Student: The target is a PadR-family transcription regulator, with this sequence: MYFPTSSALIEFLILAVLEQGDSYGYEISQTIKLIANIKESTLYPILKKLEGNSFLTTYSREFQGRMRKYYSLTNGGIEQLLTLKDEWALYTDTINGIIEGSIRHDKN

The starting binder is an antibody Fv: VH: QVQLQESGPGLVKPSETLSLTCSVSGAFIIGSRWIWIRQPAGKGLEWIGRFISNGSTYYNPSLRSRVTMSVDTSKNQFSLKLTSVTAADTAVYYCARSPGGISSGRAFDYWGQGTLVTVSS VL: DIQMTQSPATLSASVGDRVSITCRASQSSYQGLAWYQQKPGKAPKLLIYKASNLESGVPSRFSGSGSGSEFTLTISSLQPDDFAIYYCQQSGVYPSTFGQGTKVEIK

Predicted structure:
Amino acid sequence: MYFPTSSALIEFLILAVLEQGDSYGYEISQTIKLIANIKESTLYPILKKLEGNSFLTTYSREFQGRMRKYYSLTNGGIEQLLTLKDEWALYTDTINGIIEGSIRHDKN
Amino acid sequence: QVQLQESGPGLVKPSETLSLTCSVSGAFIIGSRWIWIRQPAGKGLEWIGRFISNGSTYYNPSLRSRVTMSVDTSKNQFSLKLTSVTAADTAVYYCARSPGGISSGRAFDYWGQGTLVTVSS
Amino acid sequence: DIQMTQSPATLSASVGDRVSITCRASQSSYQGLAWYQQKPGKAPKLLIYKASNLESGVPSRFSGSGSGSEFTLTISSLQPDDFAIYYCQQSGVYPSTFGQGTKVEIK
């Protein structure tokens, strides 16, 4: 991919995935791989960071004789996701304005 | 410096459409959040909605069926339309800017002076 | 929608007093709490953003504190110019919502 994907964008995308329903690490990673070459060793620290910031919680559920860890959005995670969606809209508007020559920062 | 100025008719008949324009100087419309707020006489502030020039919008659910926001980038103006007005829509209407970036907290740093719109026969 | 409840509705105090206005959110908000001052016939003026950050040009006697669901605007030494209505606002989720206002009257 020509434009690298920052950890901040990956955090945003994880929250967006969880808006559609609770999920687990492997399932989340498959969606993120559509845009980023991410390894599980990179994904799980990001999930831990989001949990540490109280944007998501975890629970375990048995699946085929083993425990599987699920992630769920908190109220804080929902607020953060809405903020990030809003910032993304503004970010893309600004980027396109610069690319098209519609805005510049030359007033002083 | 950034300055915002509301303009539009001060009197609107019931069932008609309220139309307002906010003229922006000292900044471009592209790259900021633009907001309409209203305040009935002696009452509190009501957020109407937020507009970004790429068409991204959020409208207050209480007004969503009657509200449209739009932009004219060539004139550096953005606009509000509120359809099917009643006396309950009588208020001072403000336009405002919210700068980009998470550090701003989406607060409104610049406001227009406000314009009174009266809905009356 | 997040409801914002301010108290008191009206506050009468003398010049030089330390006064506080509280704002409570119906659910926790991590971002976007702002305080505005509005004088008669004027637009609101931003005082505080992100709960505790003082807007440029605002006197240092104004300060904000709090987090989660409870927030406070404090005026450390009330001045005659501080007669106004004060509003809190959350912008953590849409629709953005305002408190009902607190009128500060100078004795």
């Amino acid at each position: 991919m020509y434009f690298p994907t920052s950890s901040a964008l990956i955090e945003f995308l994880i929250l967006a995935v969880l808006e559609q329903g609770d999920s687990y690490g492997y399932e989340i990673s498959q969606t993120i791989k559509l845009i980023a070459n991410i390894k599980e060793s990179t994904l799980y620290p990001i999930l831990k960071k989001l949990e540490g910031n109280s944007f998501l919680t975890t629970y375990s559920r048995e699946f085929q004789g083993r425990m599987r860890k699920y992630y769920s959005l908190t109220n804080g995670g929902i607020e953060q996701l809405l903020t990030l969606k809003d910032e993304w809209a503004l970010y893309t508007d600004t980027i396109n304005g610069i690319i098209e020559g519609s805005i510049r920062h030359d007033k002083n | 410096q950034v300055q915002l100025q509301e303009s539009g008719p001060g009197l609107v008949k019931p069932s008609e459409t309220l139309s307002l324009t906010c003229s922006v100087s000292g900044a471009f419309i592209i790259g900021s959040r633009w907001i309409w707020i209203r305040q009935p006489a002696g009452k509190g502030l009501e957020w109407i909605g937020r507009f970004i020039s790429n068409g991204s919008t959020y409208y207050n659910p209480s007004l969503r069926s009657r509200v449209t926001m739009s932009v004219d980038t060539s004139k550096n103006q953005f606009s509000l339309k509120l359809t099917s007005v009643t006396a309950a829509d009588t208020a001072v209407y403000y336009c405002a800017r919210s700068p980009g970036g998470i550090s701003s907290g989406r607060a409104f740093d610049y406001w227009g002076q406000g314009t009174l719109v009266t809905v009356s026969s | 929608d997040i409801q914002m409840t301010q108290s008191p509705a009206t506050l009468s105090a003398s010049v030089g007093d330390r006064v506080s206005i509280t704002c409570r959110a119906s659910q926790s908000s991590y971002q976007g709490l702002a305080w505005y001052q509005q004088k008669p016939g004027k637009a609101p003026k931003l005082l505080i953003y992100k709960a505790s950050n003082l807007e440029s040009g605002v006197p240092s006697r104004f300060s904000g504190s709090g987090s989660g669901s409870e927030f406070t605007l404090t005026i450390s030494s009330l001045q005659p110019d501080d007669f106004a209505i004060y509003y809190c606002q959350q912008s953590g989720v849409y629709p953005s919502t305002f408190g009902q206002g607190t009128k500060v009257e100078i004795k």

How does it sit?

Tutor: All the structures and binding effects here are computed, not measured. H: and L: mark the binder's heavy and light chains, each numbered sequentially; unprefixed residues are the target's.

The Fv lies along an acidic helix. The light chain meets E79, the heavy loops surround L90 and D93, and between them H:R33 and H:R50 form salt bridges to D86. H:F28 rests against I103 in the target's tail.

Student: What does H:N54S do in CDR-H2?

Tutor: The predicted stability is essentially unchanged. Asparagine hydrogen-bonds to the A89 backbone and packs against D93. Serine loses the A89 bond but keeps the packing and bonds to D93 through its own backbone, perhaps an even trade. The starting design remains the running best.

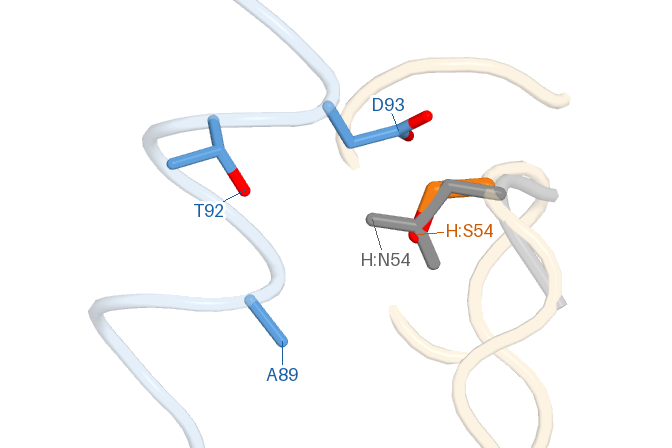
H:N54S near A89, T92 and D93, with the old side chain gray, the new one orange and target residues blue. Dashes in these pictures mark polar contacts in a single prediction; the discussion ignores those that don't recur across predictions.

Student: And H:R33N in CDR-H1 with H:G100F in CDR-H3?

Tutor: The pair is predicted to destabilize the complex. H:R33 pairs with D86 and E87, while H:G100 only grazes E87 and L90. The mutant has no reliable pose, so either lost charge or added bulk could be responsible.

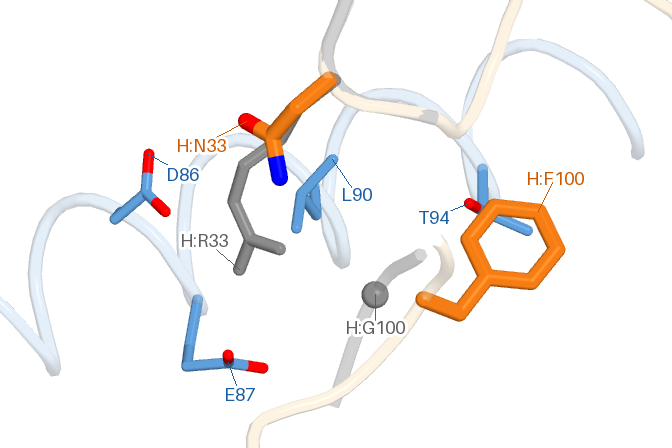
H:R33N and H:G100F with D86, E87, L90 and T94.

Student: What about L:G92N in CDR-L3?

Tutor: It is predicted to stabilize the complex, and becomes the running best. Glycine brushes E79 and T83, and asparagine only T83, so direct contacts don't explain the gain. Elsewhere, H:R106 gains a salt bridge to E87 and a bond to the T83 backbone, while H:G101 lets go of E87 and L:Y30 stops packing on E79. The benefit may be indirect.

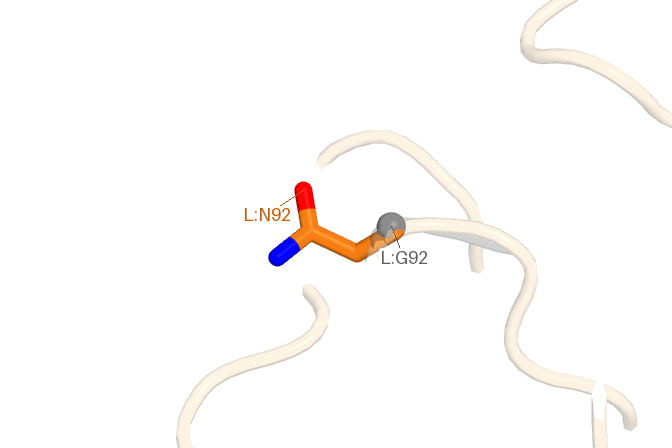
L:G92N, with the old binder laid onto the new pose and no target residue near enough to draw.

Student: Keeping that, what if we add H:G26E in CDR-H1 and H:R50N in CDR-H2?

Tutor: Together they are predicted to destabilize the complex. H:G26 skims the tail at D106 to N108, and H:R50 pairs with D86. No dependable pose emerges. Losing that salt bridge is a plausible cause, but neither mutation is isolated.

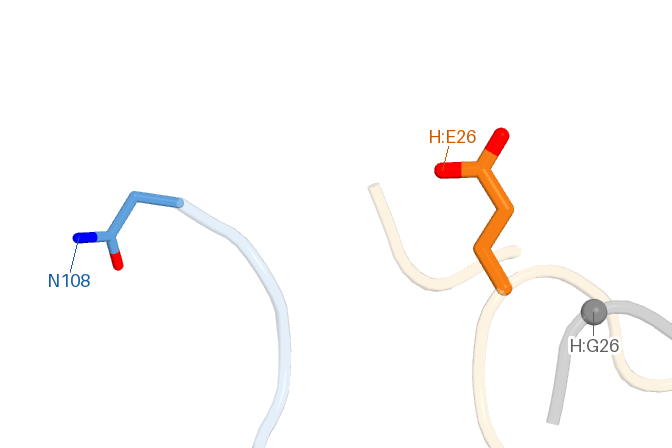
H:G26E beside N108.

Student: Suppose we make H:G26R alone?

Tutor: The complex is predicted to be about as stable as the running best. Glycine hardly touches the tail, and arginine finds no lasting partner.

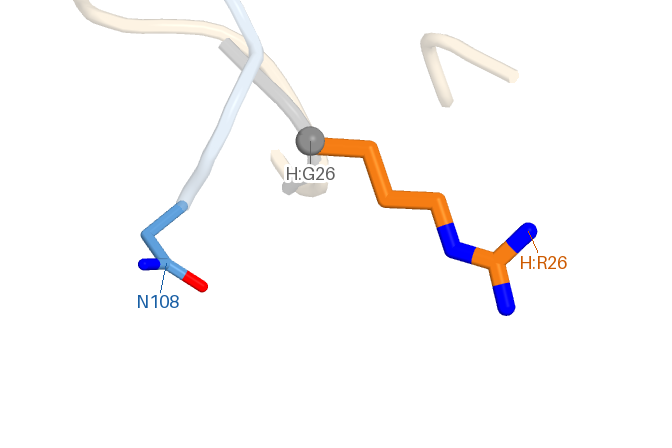
H:G26R beside N108.

Student: And H:G26H?

Tutor: Again the prediction shows no real change. Histidine makes no steady contact either, suggesting that these side chains have little to grip here. Glycine stays.

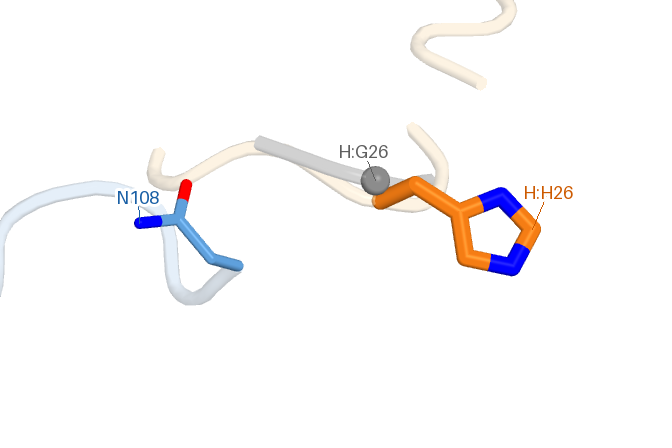
H:G26H beside N108.

Student: How does H:N54S fare with L:G92N present?

Tutor: This time it is predicted to destabilize the complex. In the running best, asparagine already has the backbone bond to D93 as well as its A89 bond, so serine may have nothing to offer in exchange. Without a trustworthy mutant pose, that remains an inference.

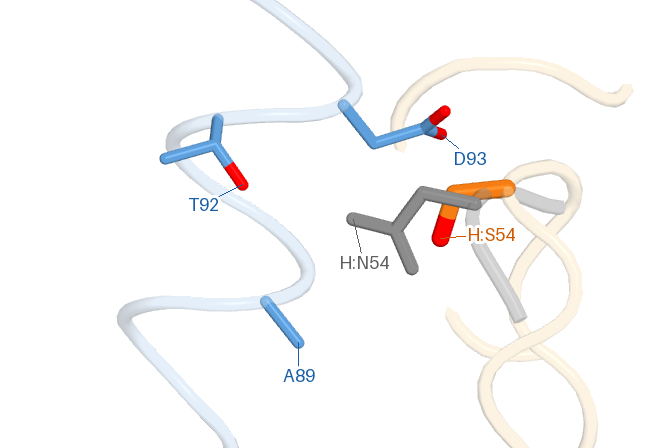
H:N54S near A89, T92 and D93.

Student: What about H:N54K with H:R106S in CDR-H3?

Tutor: A strong destabilization is predicted. These replace the asparagine bonded to A89 and D93 and the arginine paired with D86 and E87. The pose is uncertain, but serine is too short and lacks the charge to stand in for arginine, and lysine may fit poorly too.

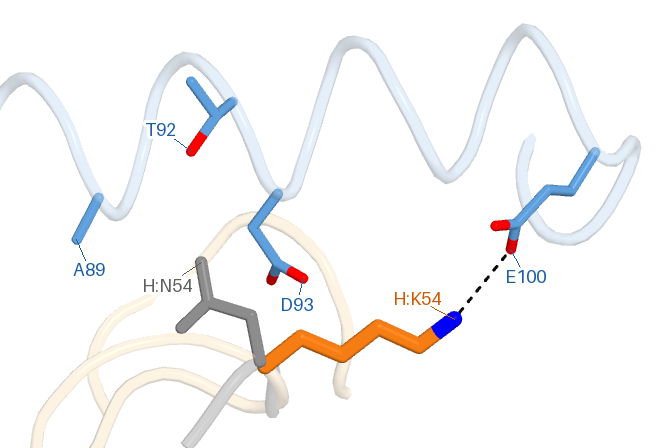
H:N54K with A89, T92, D93 and E100.

Student: And H:R33K with H:S53F in CDR-H2?

Tutor: They are predicted to destabilize the complex sharply, leaving no convincing pose. Lysine keeps the charge but lacks arginine's broad hydrogen-bonding head for D86 and E87. Phenylalanine cannot make serine's bond to D93. Either could matter.

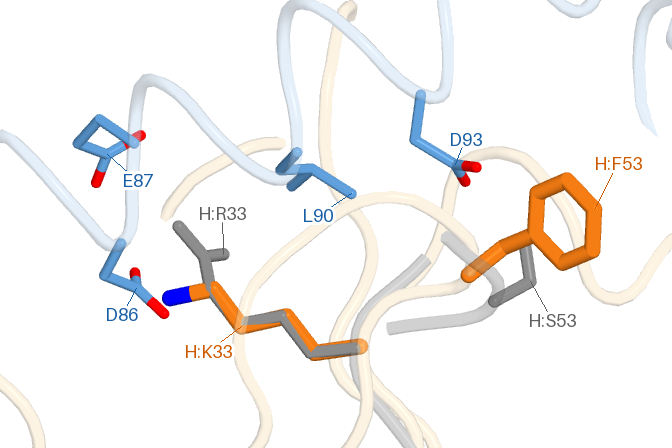
H:R33K and H:S53F, laid onto the earlier pose, with D86, E87, L90 and D93.

Student: What happens with H:F28G in CDR-H1 and L:V93L in CDR-L3?

Tutor: This mutant is predicted to stabilize the complex greatly, and becomes the running best. Phenylalanine's packing on I103 goes, leaving glycine just brushing R104, while H:V2 gains packing on D106. Leucine packs against E79, which the shorter valine scarcely reached. Removing the ring may let the tail settle, and leucine may fill a gap, but their shares cannot be separated.

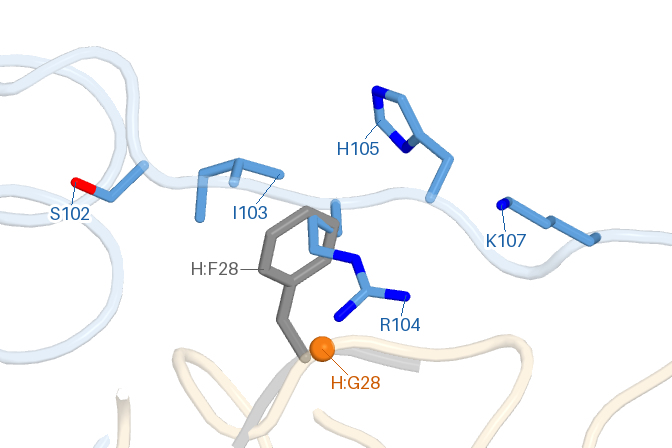
H:F28G beside target residues S102 to H105 and K107.

Student: From there, what about H:S32G in CDR-H1 with H:R106Y?

Tutor: The prediction is a much less stable complex, with no reliable pose. H:S32 only grazes L90, whereas H:R106 binds the T83 backbone, D86 and E87. Neutral tyrosine cannot form its salt bridges, and glycine might also loosen its loop.

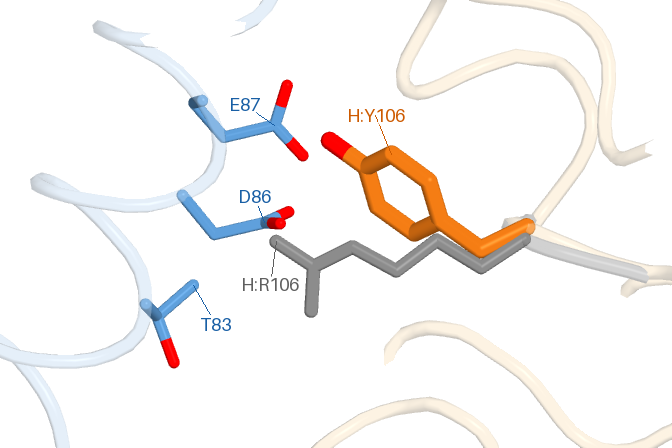
H:R106Y, laid onto the earlier pose, with T83, D86 and E87.

Student: And H:R33Y by itself?

Tutor: It is predicted to destabilize the complex severely. Tyrosine still packs on L90 and hydrogen-bonds to D86 and E87, but the salt bridges vanish, and H:R106 loses its T83 backbone bond. New packing by H:I30 and L:Y30 does not compensate. This acidic patch seems to need a positive charge.

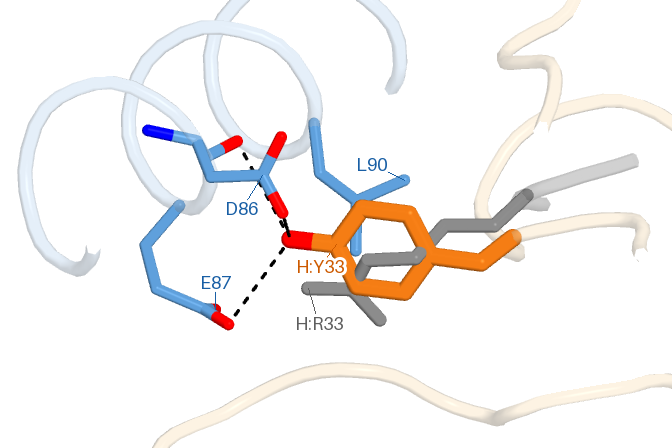
H:R33Y with D86, E87 and L90.

Student: What does H:S56K do in CDR-H2?

Tutor: Here the predicted destabilization is large. Serine sits just within reach of A89, and the lysine mutant has no settled pose. The contacts don't explain it, though a long side chain may be hard to accommodate.

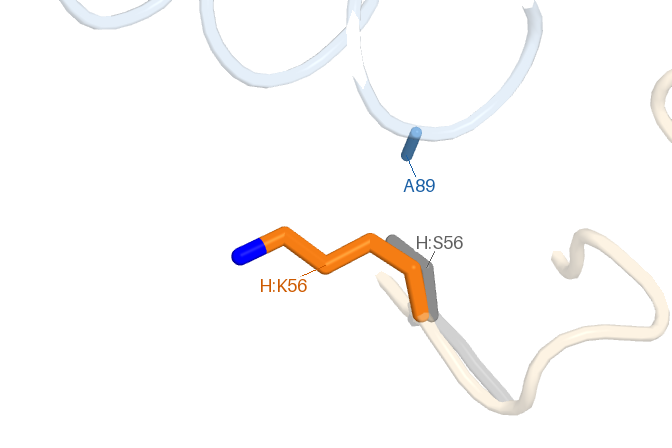
H:S56K, laid onto the earlier pose, beside A89.

Student: How about H:R33S with L:L93F?

Tutor: These are predicted to destabilize the complex heavily. Serine gives up the salt bridges and hardly reaches L90, while phenylalanine packs on E79 as leucine did. The pose shifts, and H:V2 and H:G26 lose their tail contacts. The missing arginine is the likelier cause, though not isolated.

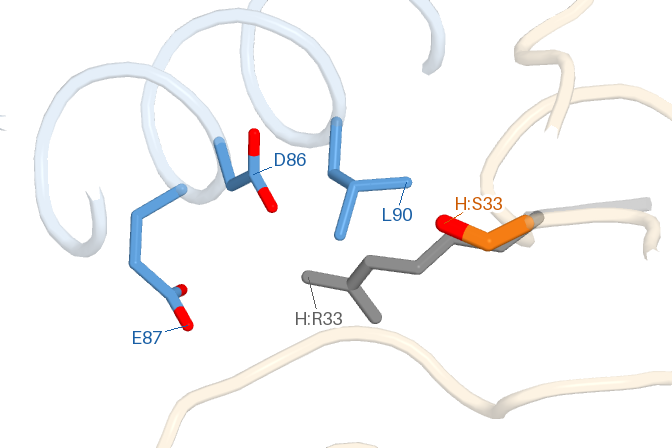
H:R33S with D86, E87 and L90.

Student: And H:S56K combined with H:R106Y?

Tutor: The complex is predicted to lose much of its stability. The binder adopts a different pose: lysine leaves A89 to meet T83 and pair with E87, while tyrosine bonds to the K85 backbone in place of arginine's links to T83, D86 and E87. A new salt bridge apparently cannot make up for the original arrangement.

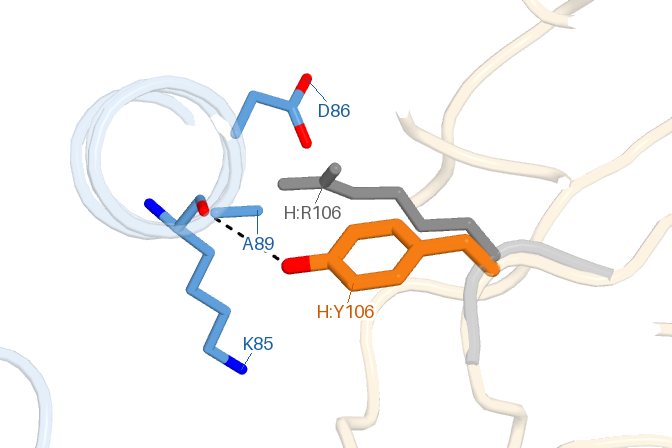
H:R106Y with K85, D86 and A89, the old binder laid onto the new pose.

Student: What about H:R33L with H:R97K in CDR-H3?

Tutor: The two are predicted to destabilize the complex. Leucine keeps the L90 packing but cannot pair with D86 or E87, and lysine fails to hold arginine's salt bridge to D106. The pose slips, and H:V2 and H:G26 release the tail. Both losses may contribute.

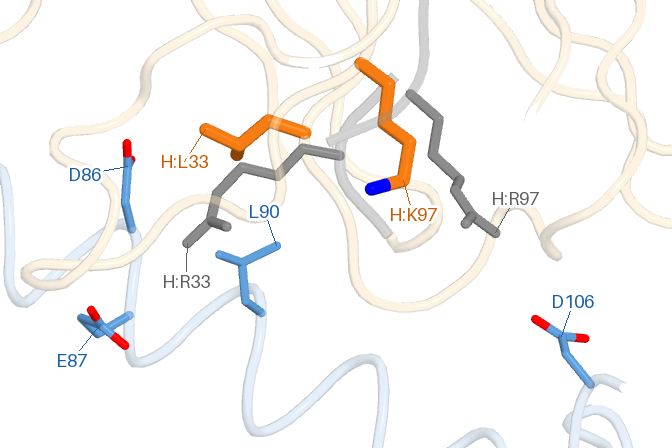
H:R33L and H:R97K with D86, E87, L90 and D106.

Student: And H:G31W in CDR-H1 with L:L93P?

Tutor: They are predicted to destabilize the complex substantially. H:G31 bonds to D93 through its backbone, and L:L93 packs on E79. With no credible mutant pose, we can only suspect that tryptophan crowds the helix or proline distorts CDR-L3.

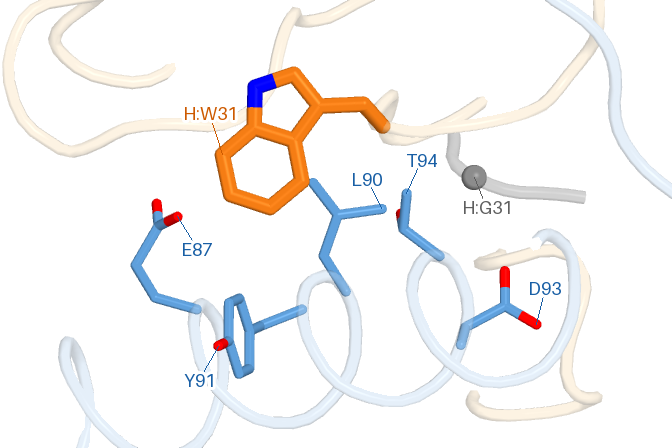
H:G31W with E87, L90, Y91, D93 and T94.

Student: Which design is best overall?

Tutor: The one carrying H:F28G, L:G92N and L:V93L. It is predicted to form a far more stable complex than the start, with moderate confidence in the interface. Its sequence is: VH: QVQLQESGPGLVKPSETLSLTCSVSGAGIIGSRWIWIRQPAGKGLEWIGRFISNGSTYYNPSLRSRVTMSVDTSKNQFSLKLTSVTAADTAVYYCARSPGGISSGRAFDYWGQGTLVTVSS VL: DIQMTQSPATLSASVGDRVSITCRASQSSYQGLAWYQQKPGKAPKLLIYKASNLESGVPSRFSGSGSGSEFTLTISSLQPDDFAIYYCQQSNLYPSTFGQGTKVEIK

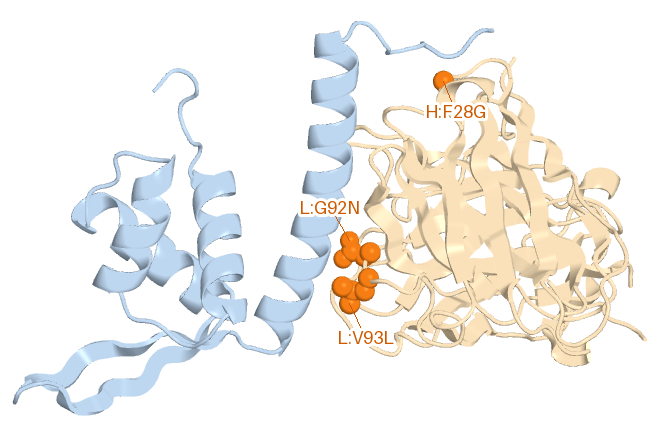
The final complex, with the target pale blue, the binder pale orange and side chains that differ from the start as orange spheres.

Student: So what does this target want?

Tutor: The predictions favor arginines at H:33, H:50 and H:106 against the acidic patch of D86 and E87. The evidence is clearest for H:R33, since the others change only in pairs.

Around A89, L90 and D93, they favor packing by H:I30 and H:I52 and hydrogen bonds from small residues, H:G31, H:S53 and H:N54. Near E79, they favor L:N92 and leucine at L:93, the latter together with glycine at H:28. The tail is held by H:R97 and H:V2 at D106, and by backbone bonds from H:Q1 and H:G26.

They argue against replacing those arginines with neutral residues, putting lysine at H:56, or assuming that a swap like H:N54S stays harmless once other positions change.